Substitutions in a minibinder against aspartate transaminase

This site on aspartate transaminase from Hyphomicrobiales poses a problem of mixed chemistry. Its helices, strands and loops offer nonpolar side chains, charges and backbone groups, and a binder must make up for the water it strips from any polar group. All structures and effects here come from computation, not experiment.

Target: MTEGAKTFARRSELMARGLAKIPELQFTPPDGAFYAFIGVGNLIGRKTPDGTVLADDTAIAAYLLNEFGLSSVPGAAFGSPSFIRLSIAASDAELESACERLAKLVASLSK

Starting binder: GLEEYDFSDEQIKIIKKFLKLVKKYFKKRGLKFSPHQQKFIRAFESDDGAFREALRKDFSYIHLLFLFPIP

In silico complex, binder last:
Amino acid sequence: MTEGAKTFARRSELMARGLAKIPELQFTPPDGAFYAFIGVGNLIGRKTPDGTVLADDTAIAAYLLNEFGLSSVPGAAFGSPSFIRLSIAASDAELESACERLAKLVASLSK
Amino acid sequence: GLEEYDFSDEQIKIIKKFLKLVKKYFKKRGLKFSPHQQKFIRAFESDDGAFREALRKDFSYIHLLFLFPIP
Repeated sequence: MTEGAKTFARRSELMARGLAKIPELQFTPPDGAFYAFIGVGNLIGRKTPDGTVLADDTAIAAYLLNEFGLSSVPGAAFGSPSFIRLSIAASDAELESACERLAKLVASLSK
Repeated sequence: GLEEYDFSDEQIKIIKKFLKLVKKYFKKRGLKFSPHQQKFIRAFESDDGAFREALRKDFSYIHLLFLFPIP
């Protein structure tokens, strides 16, 4: 438990640092859970390269999965629309890759 | 607590729709679910009452929805 709590805190800080580089997203630190909520409200209404409008968090989560291979759960499934939920119970390398894929997601979208 | 995670019918529909997308992605890429993920998939394919009960009994099922960077 103490070793797990130290690992959890370190991984939360790693995610916070990686997501701080992506100002379009809002990171909500985990409140004692193994999950992070990432605010995607600033992305709603933006377009993919083929012109598809991402109308809600479910569309964003699907696009993130299909194009960047990062699985998340739309916040609408938990009564929190305009968010996506990620587990931070992953290796440092996996968390770093998740941040990189989120950066690519944002960079791919146009207004 | 756990009773506060009583999913509405609409929330269950959203979760099921999204899980179908994940299954399709894994099939398309030739990826396999882990044994724990397979347990969740089976609960997902049962009726909604059984799915809700599975989620209440073991929140680790919901943890499995976060398949991290997929190769």

Each trial alters the reference, the best design so far, which is initially this 71-residue minibinder with no reliably predicted pose. Residues belong to the binder unless assigned to the target.

Trial 1. Is predicted binding enhanced by Y25->V + P69->A? Result: No, essentially unaltered. Shrinking a side chain in helix 1 and freeing a loop of its proline leave the pose uncertain. Neither substitution is kept.

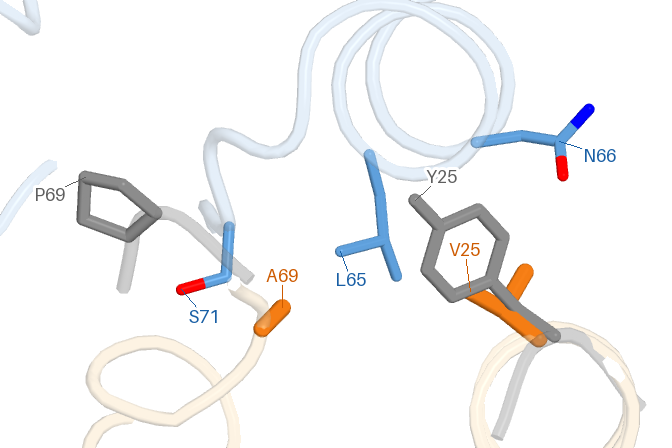
Overlay of Y25->V + P69->A near target L65, N66 and S71, with old side chains gray, new ones orange and target residues blue. These views use one predicted model apiece and draw its polar contacts as dashes; the discussion ignores those that don't recur across predictions.

Trial 2. Is I62->M + L65->W a gain or a loss for predicted binding? Result: Seemingly neither; a wash. A flexible chain and a large ring in helix 3 yield no dependable pose, so the reference stands.

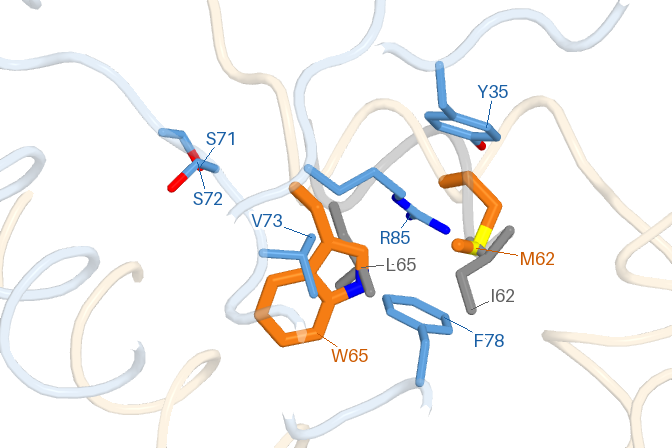
I62->M + L65->W near target Y35, V73, F78 and R85.

Trial 3. Is modelled binding preserved, improved or reduced following F18->Y + L65->E? Result: Preserved. Helix 1 gains a hydroxyl and helix 3 a charge, but the binder's placement remains unsettled. Both are dropped.

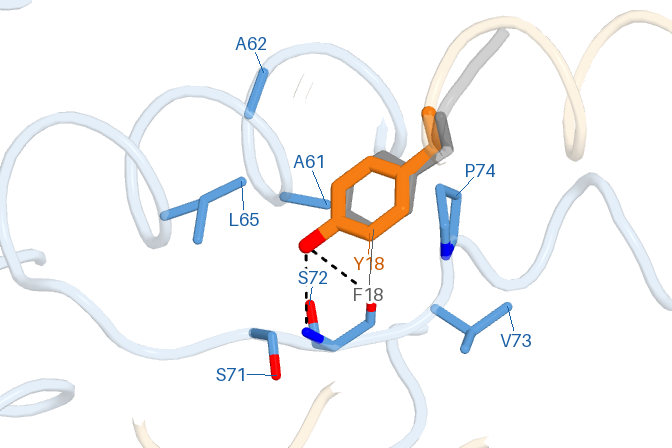
F18->Y near target A61, S72 and P74.

Trial 4. Is expected binding lower or higher after L65->P + F66->I? Result: Neither; essentially the same. Proline and branched isoleucine could loosen the end of helix 3, but no trustworthy pose emerges. The reference is unchanged.

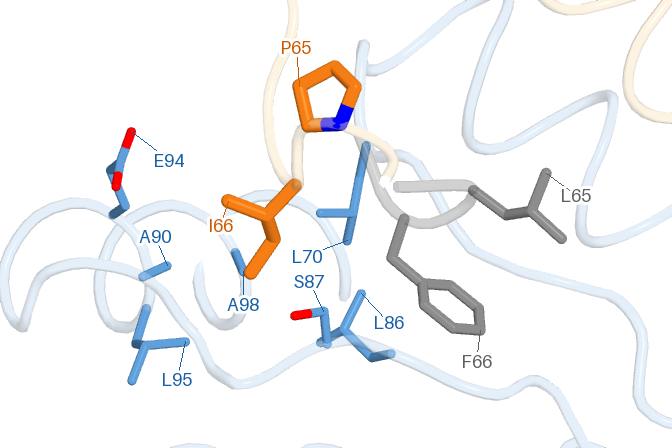
Overlay of L65->P + F66->I near target L70, L86 and S87.

Trial 5. Does I14->M + L67->R retain, exceed or fall short of the reference's predicted binding? Result: It falls short and is discarded. Helix 1 trades one nonpolar residue for another and a loop gains a positive charge; without a pose, contacts cannot explain the decline.

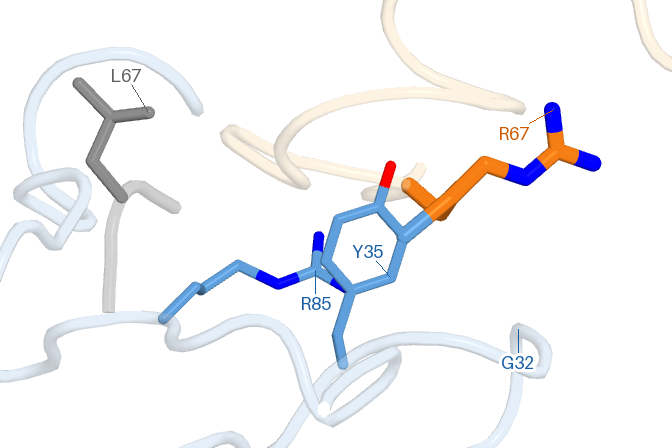
Overlay of L67->R near target G32, Y35 and R85.

Trial 6. Does F7->E + L21->S + Y25->W improve computed binding? Result: No, a regression. Nonpolar residues in the opening loop and helix 1 turn polar while a ring grows. The pose is still unresolved, and none is kept.

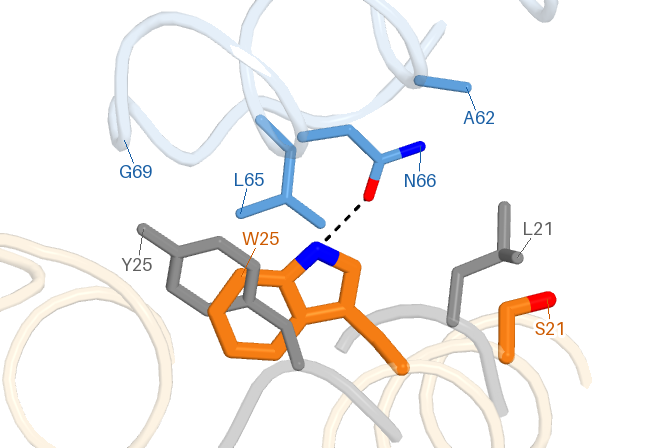
L21->S + Y25->W near target A62, L65, N66 and G69.

Trial 7. Does Q11->H + F18->W + F66->E enhance predicted binding? Result: No, it is diminished. Helix 1 gains ring bulk and helix 3 swaps a ring for an acid, with no reliable contacts to reveal the cause. The reference stays.

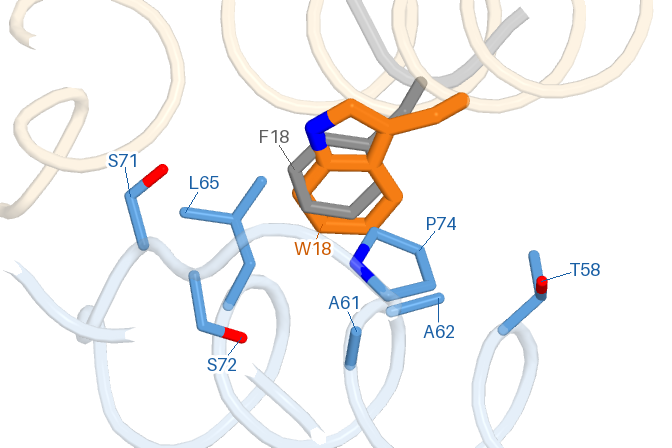
F18->W near target A61, L65, S72 and P74.

Trial 8. Would you call I15->F + I62->T a gain or a loss for modelled binding? Result: Seemingly a wash. An added ring in helix 1 and a small polar residue in helix 3 leave the docking undefined, and neither is retained.

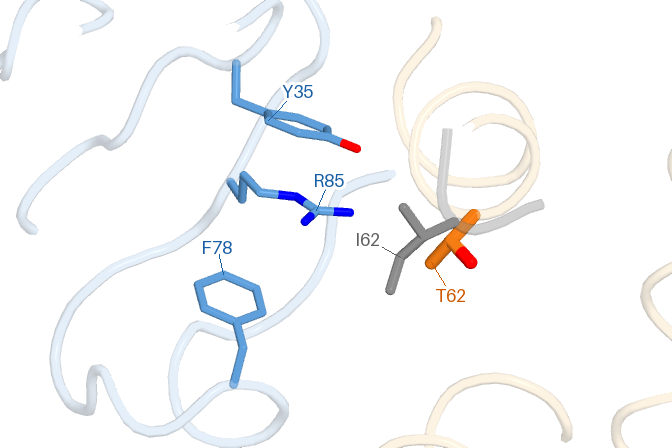
I62->T near target Y35, F78 and R85.

Trial 9. Does F18->Q preserve, improve or reduce predicted binding? Result: It improves it greatly, giving a new reference. A credible pose appears, with Q18 in helix 1 hydrogen-bonding to the backbone of target S72 and resting against target P74. A slim, flexible amide probably reaches a backbone group that phenylalanine cannot satisfy. Tyrosine and tryptophan carry their donors on bulky rings, which may suit this spot less, though neither was tried alone.

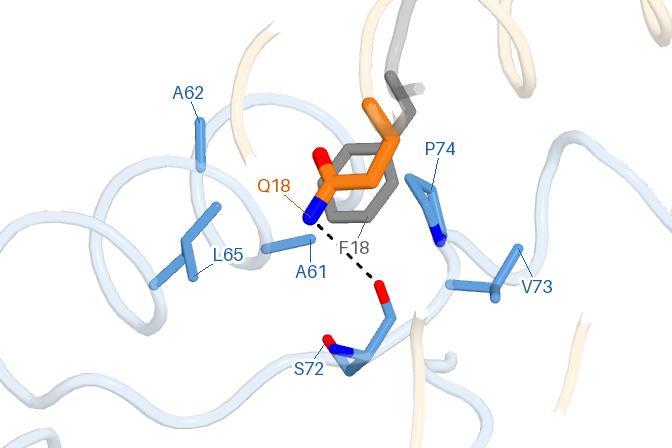
F18->Q near target A61, S72 and P74.

Trial 10. Is computed binding lower or higher after D47->S + S60->D + L67->F? Result: Higher, and all three carry forward. In helix 3, where S60 had no stable contact, D60 forms a salt bridge with target R85. Loop residue 67 leaves target S87 to lie across target S71, S72 and V73, while F66 gives up target S72 and V73 and L65 loses its backbone bond to target S71. Position 47 stays off the interface. Charge pairing and the broad ring are both plausible causes, and cannot be separated.

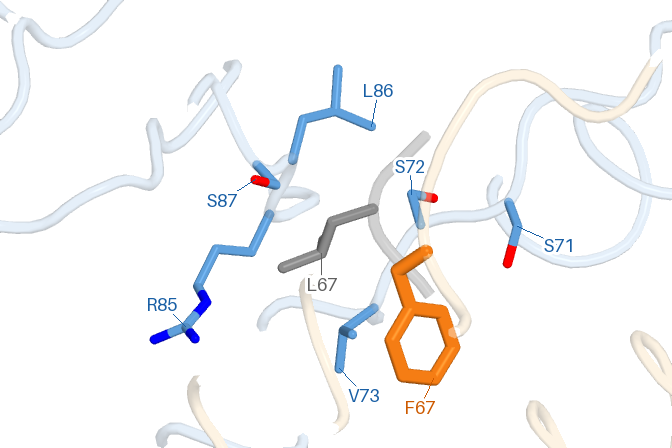
L67->F near target S71, S72, V73 and S87.

Trial 11. Does H63->E + I70->L match, exceed or fall short of the reference in predicted binding? Result: It exceeds it and becomes the reference. In helix 3, H63's hydrogen bond to target R85 becomes a salt bridge from E63, although packing on target L86 lapses. Loop residue L70 keeps the backbone bonds to target G69 and R101 and adds packing on that glycine. Y25 leaves target N66, and F59 leaves target R85. A second acid beside the arginine may outweigh these losses, but the leucine could also contribute.

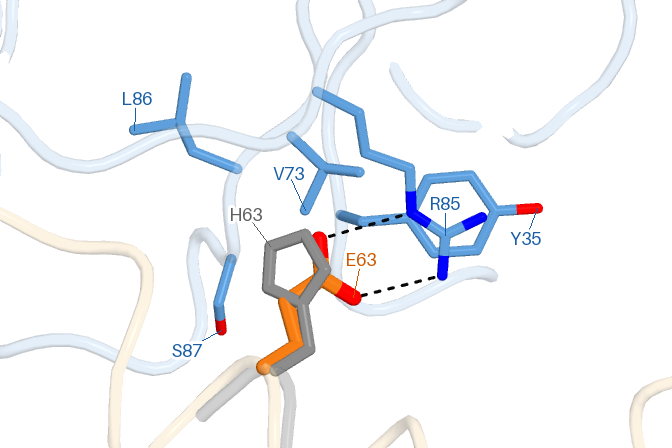
H63->E near target R85, L86 and S87.

Trial 12. Is F67->L + F68->I an improvement in modelled binding? Result: No, a large regression, and it is rejected. L67 returns to target S87 and takes over the backbone pairing with target S71 from position 68, whose isoleucine only grazes the surface. F66 moves back onto target S72 and V73, suggesting that the loop slips out of register. Farther away, Y5 loses its hydrogen bond to target R85, and Q18 its bond to the backbone of target A61.

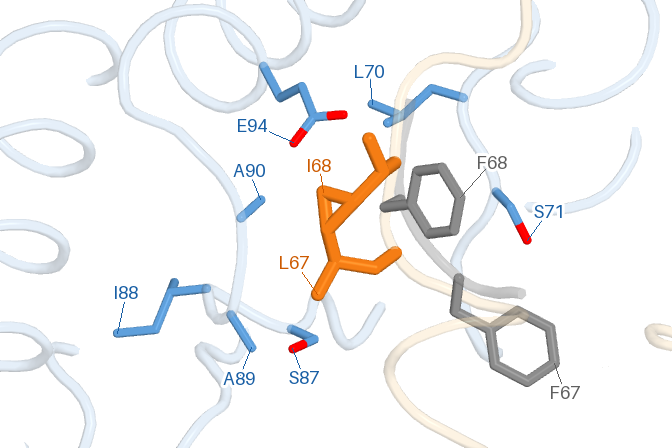
F67->L + F68->I near target L70, S71, S87 and A90.

Trial 13. Is expected binding enhanced by Y5->N + R29->I? Result: No, it is sharply diminished, so the reference holds. In the opening loop, Y5 packs against target F78 and hydrogen-bonds to target R85; the shorter asparagine does neither. The D60 salt bridge and Q18's contacts with target A61 also vanish. Since R29 in helix 1 only brushes target N66, a touch isoleucine loses, the missing tyrosine is the likelier cause.

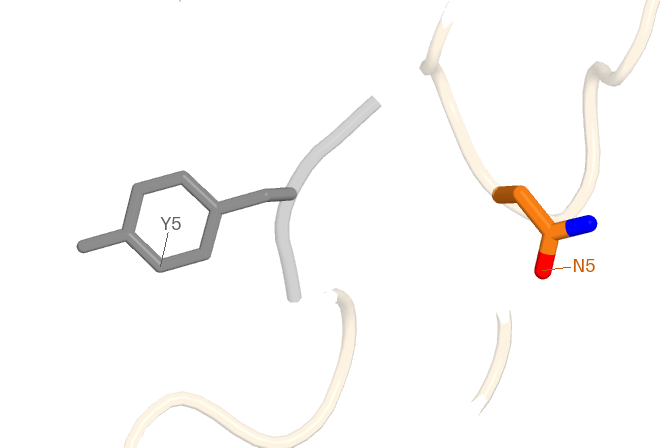
Overlay of Y5->N, with no target residue close enough to be drawn.

Trial 14. Is F7->N + L64->F a predicted gain or loss for binding? Result: Seemingly a heavy loss, and neither is kept. Loop residue F7 lies against target F78, and L64 in helix 3 against target A89; neither replacement holds a contact. Y5 and D60 also lose their bonds to target R85. Asparagine may be too polar for its place, phenylalanine too bulky for its own, or both.

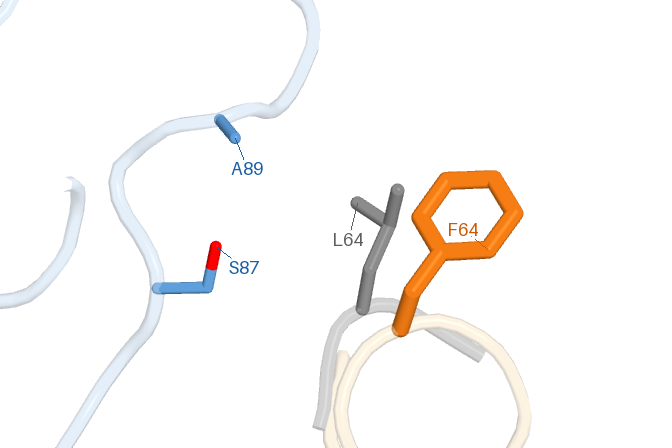
L64->F near target S87 and A89.

Trial 15. Is computed binding preserved, improved or reduced by F7->L + F66->D? Result: Greatly reduced; the reference remains. L7 merely skims target A77, abandoning target F78. At the end of helix 3, D66 trades F66's backbone bond to target S71 for a salt bridge with target R85 and packing on target S87. Meanwhile Y5 releases both partners and Q18 loses its bond to target A61. Another acid at the arginine apparently cannot offset the rearranged interface.

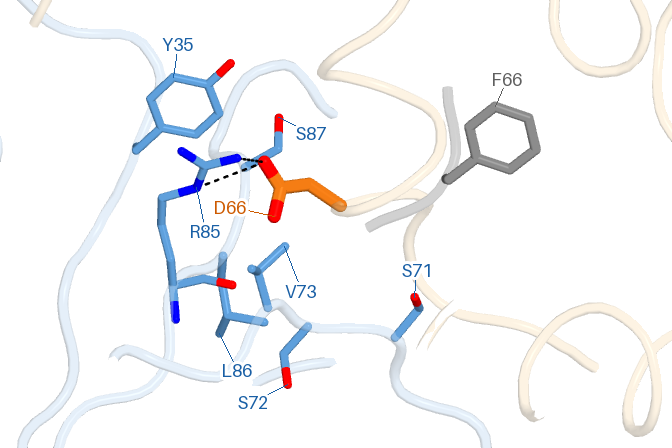
Overlay of F66->D near target S71, R85 and S87.

Trial 16. Is predicted binding lower or higher after I14->T + R29->V? Result: Much lower, and both are discarded. I14 in helix 1 covers target P74, A76 and A77, whereas R29 is marginal. The variant has no dependable pose, perhaps because smaller, polar threonine covers this nonpolar patch poorly, though the valine may share responsibility.

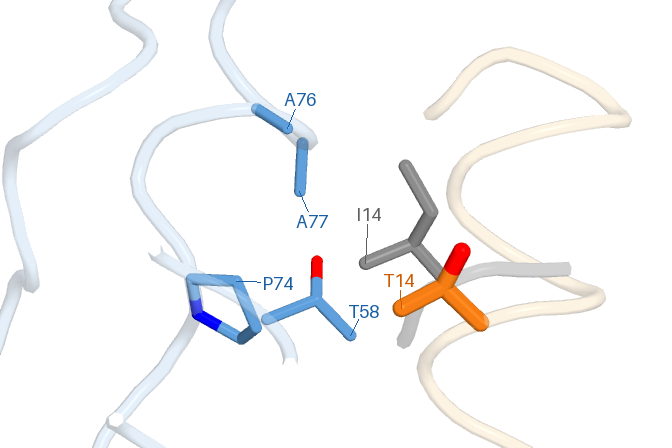
Overlay of I14->T near target P74, A76 and A77.

Trial 17. Does D48->P + F68->K retain, exceed or fall short of the reference's modelled binding? Result: It exceeds it, and both are adopted. K68 keeps the loop's backbone pairing with target S71, so that bond needs no ring. Position 48, at the start of helix 3, has no lasting target contact either way. Proline might steady the helix, but the contacts do not explain the gain.

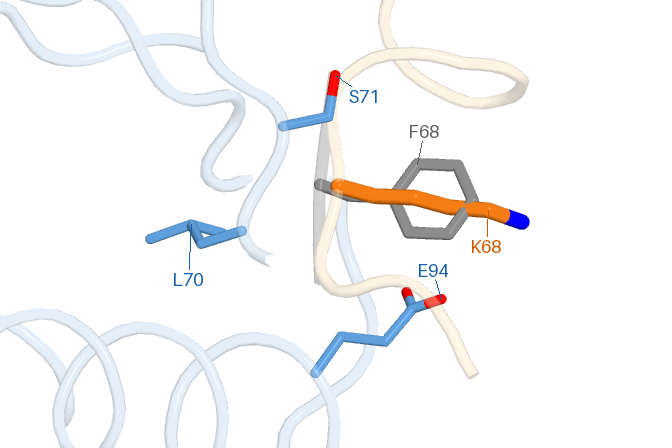
F68->K near target L70, S71 and E94.

Trial 18. Does D6->N + I62->V improve predicted binding? Result: No; it is neither better nor worse. These conservative substitutions, in the opening loop and helix 3, involve no steady target contact before or after. Neither is kept.

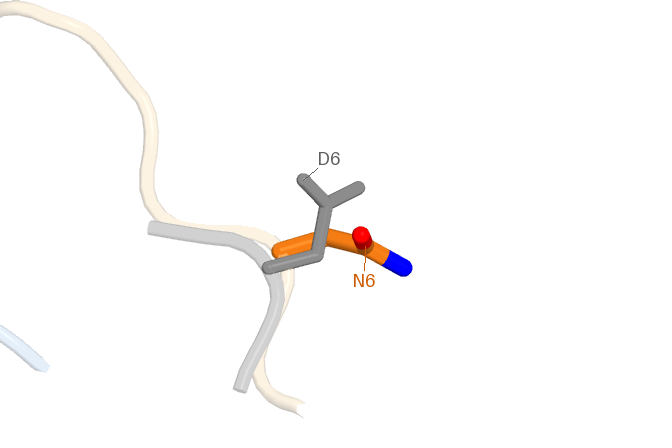
D6->N, with no target residue close enough to be drawn.

The best design is that of trial 17, carrying F18->Q + D47->S + D48->P + S60->D + H63->E + L67->F + F68->K + I70->L. It has a confidently modelled interface and is predicted to bind far better than the start.

Final binder: GLEEYDFSDEQIKIIKKQLKLVKKYFKKRGLKFSPHQQKFIRAFESSPGAFREALRKDFDYIELLFFKPLP

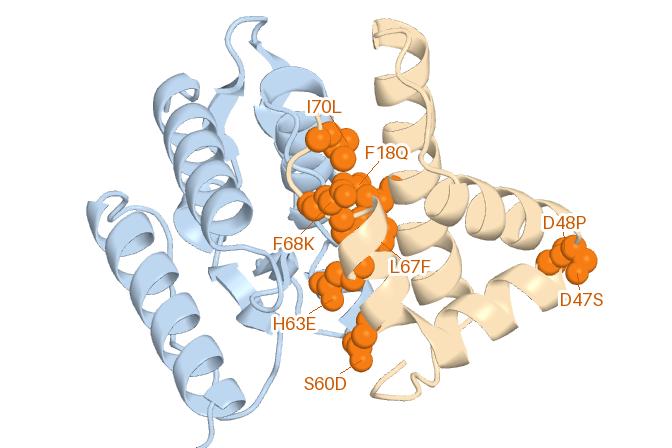
The final complex, with the target pale blue, the binder pale orange and side chains that differ from the start as orange spheres.

Against this target, the predictions favor glutamine at binder position 18, bonding to the backbone of target A61 and S72; it is the only substitution tested alone. Around it they favor nonpolar cover, with I14 on target P74, A76 and A77, and L21 and Y25 on target L65. Target R85 suits acids at 60 and 63 and the hydroxyl of Y5, while target F78 suits rings at 5, 7 and 59. Along the closing segment, they favor L64 against target A89, F67 across target S71 to V73, and backbone bonds from 68 and 70 to target S71 and G69, with P69 nestled against the target helix bearing R101.

They disfavor an aromatic at 18 and, judging from combined substitutions, smaller or more polar residues at 5, 7 and 14, extra bulk at 64, and an added salt bridge that comes at the expense of existing packing and backbone bonds.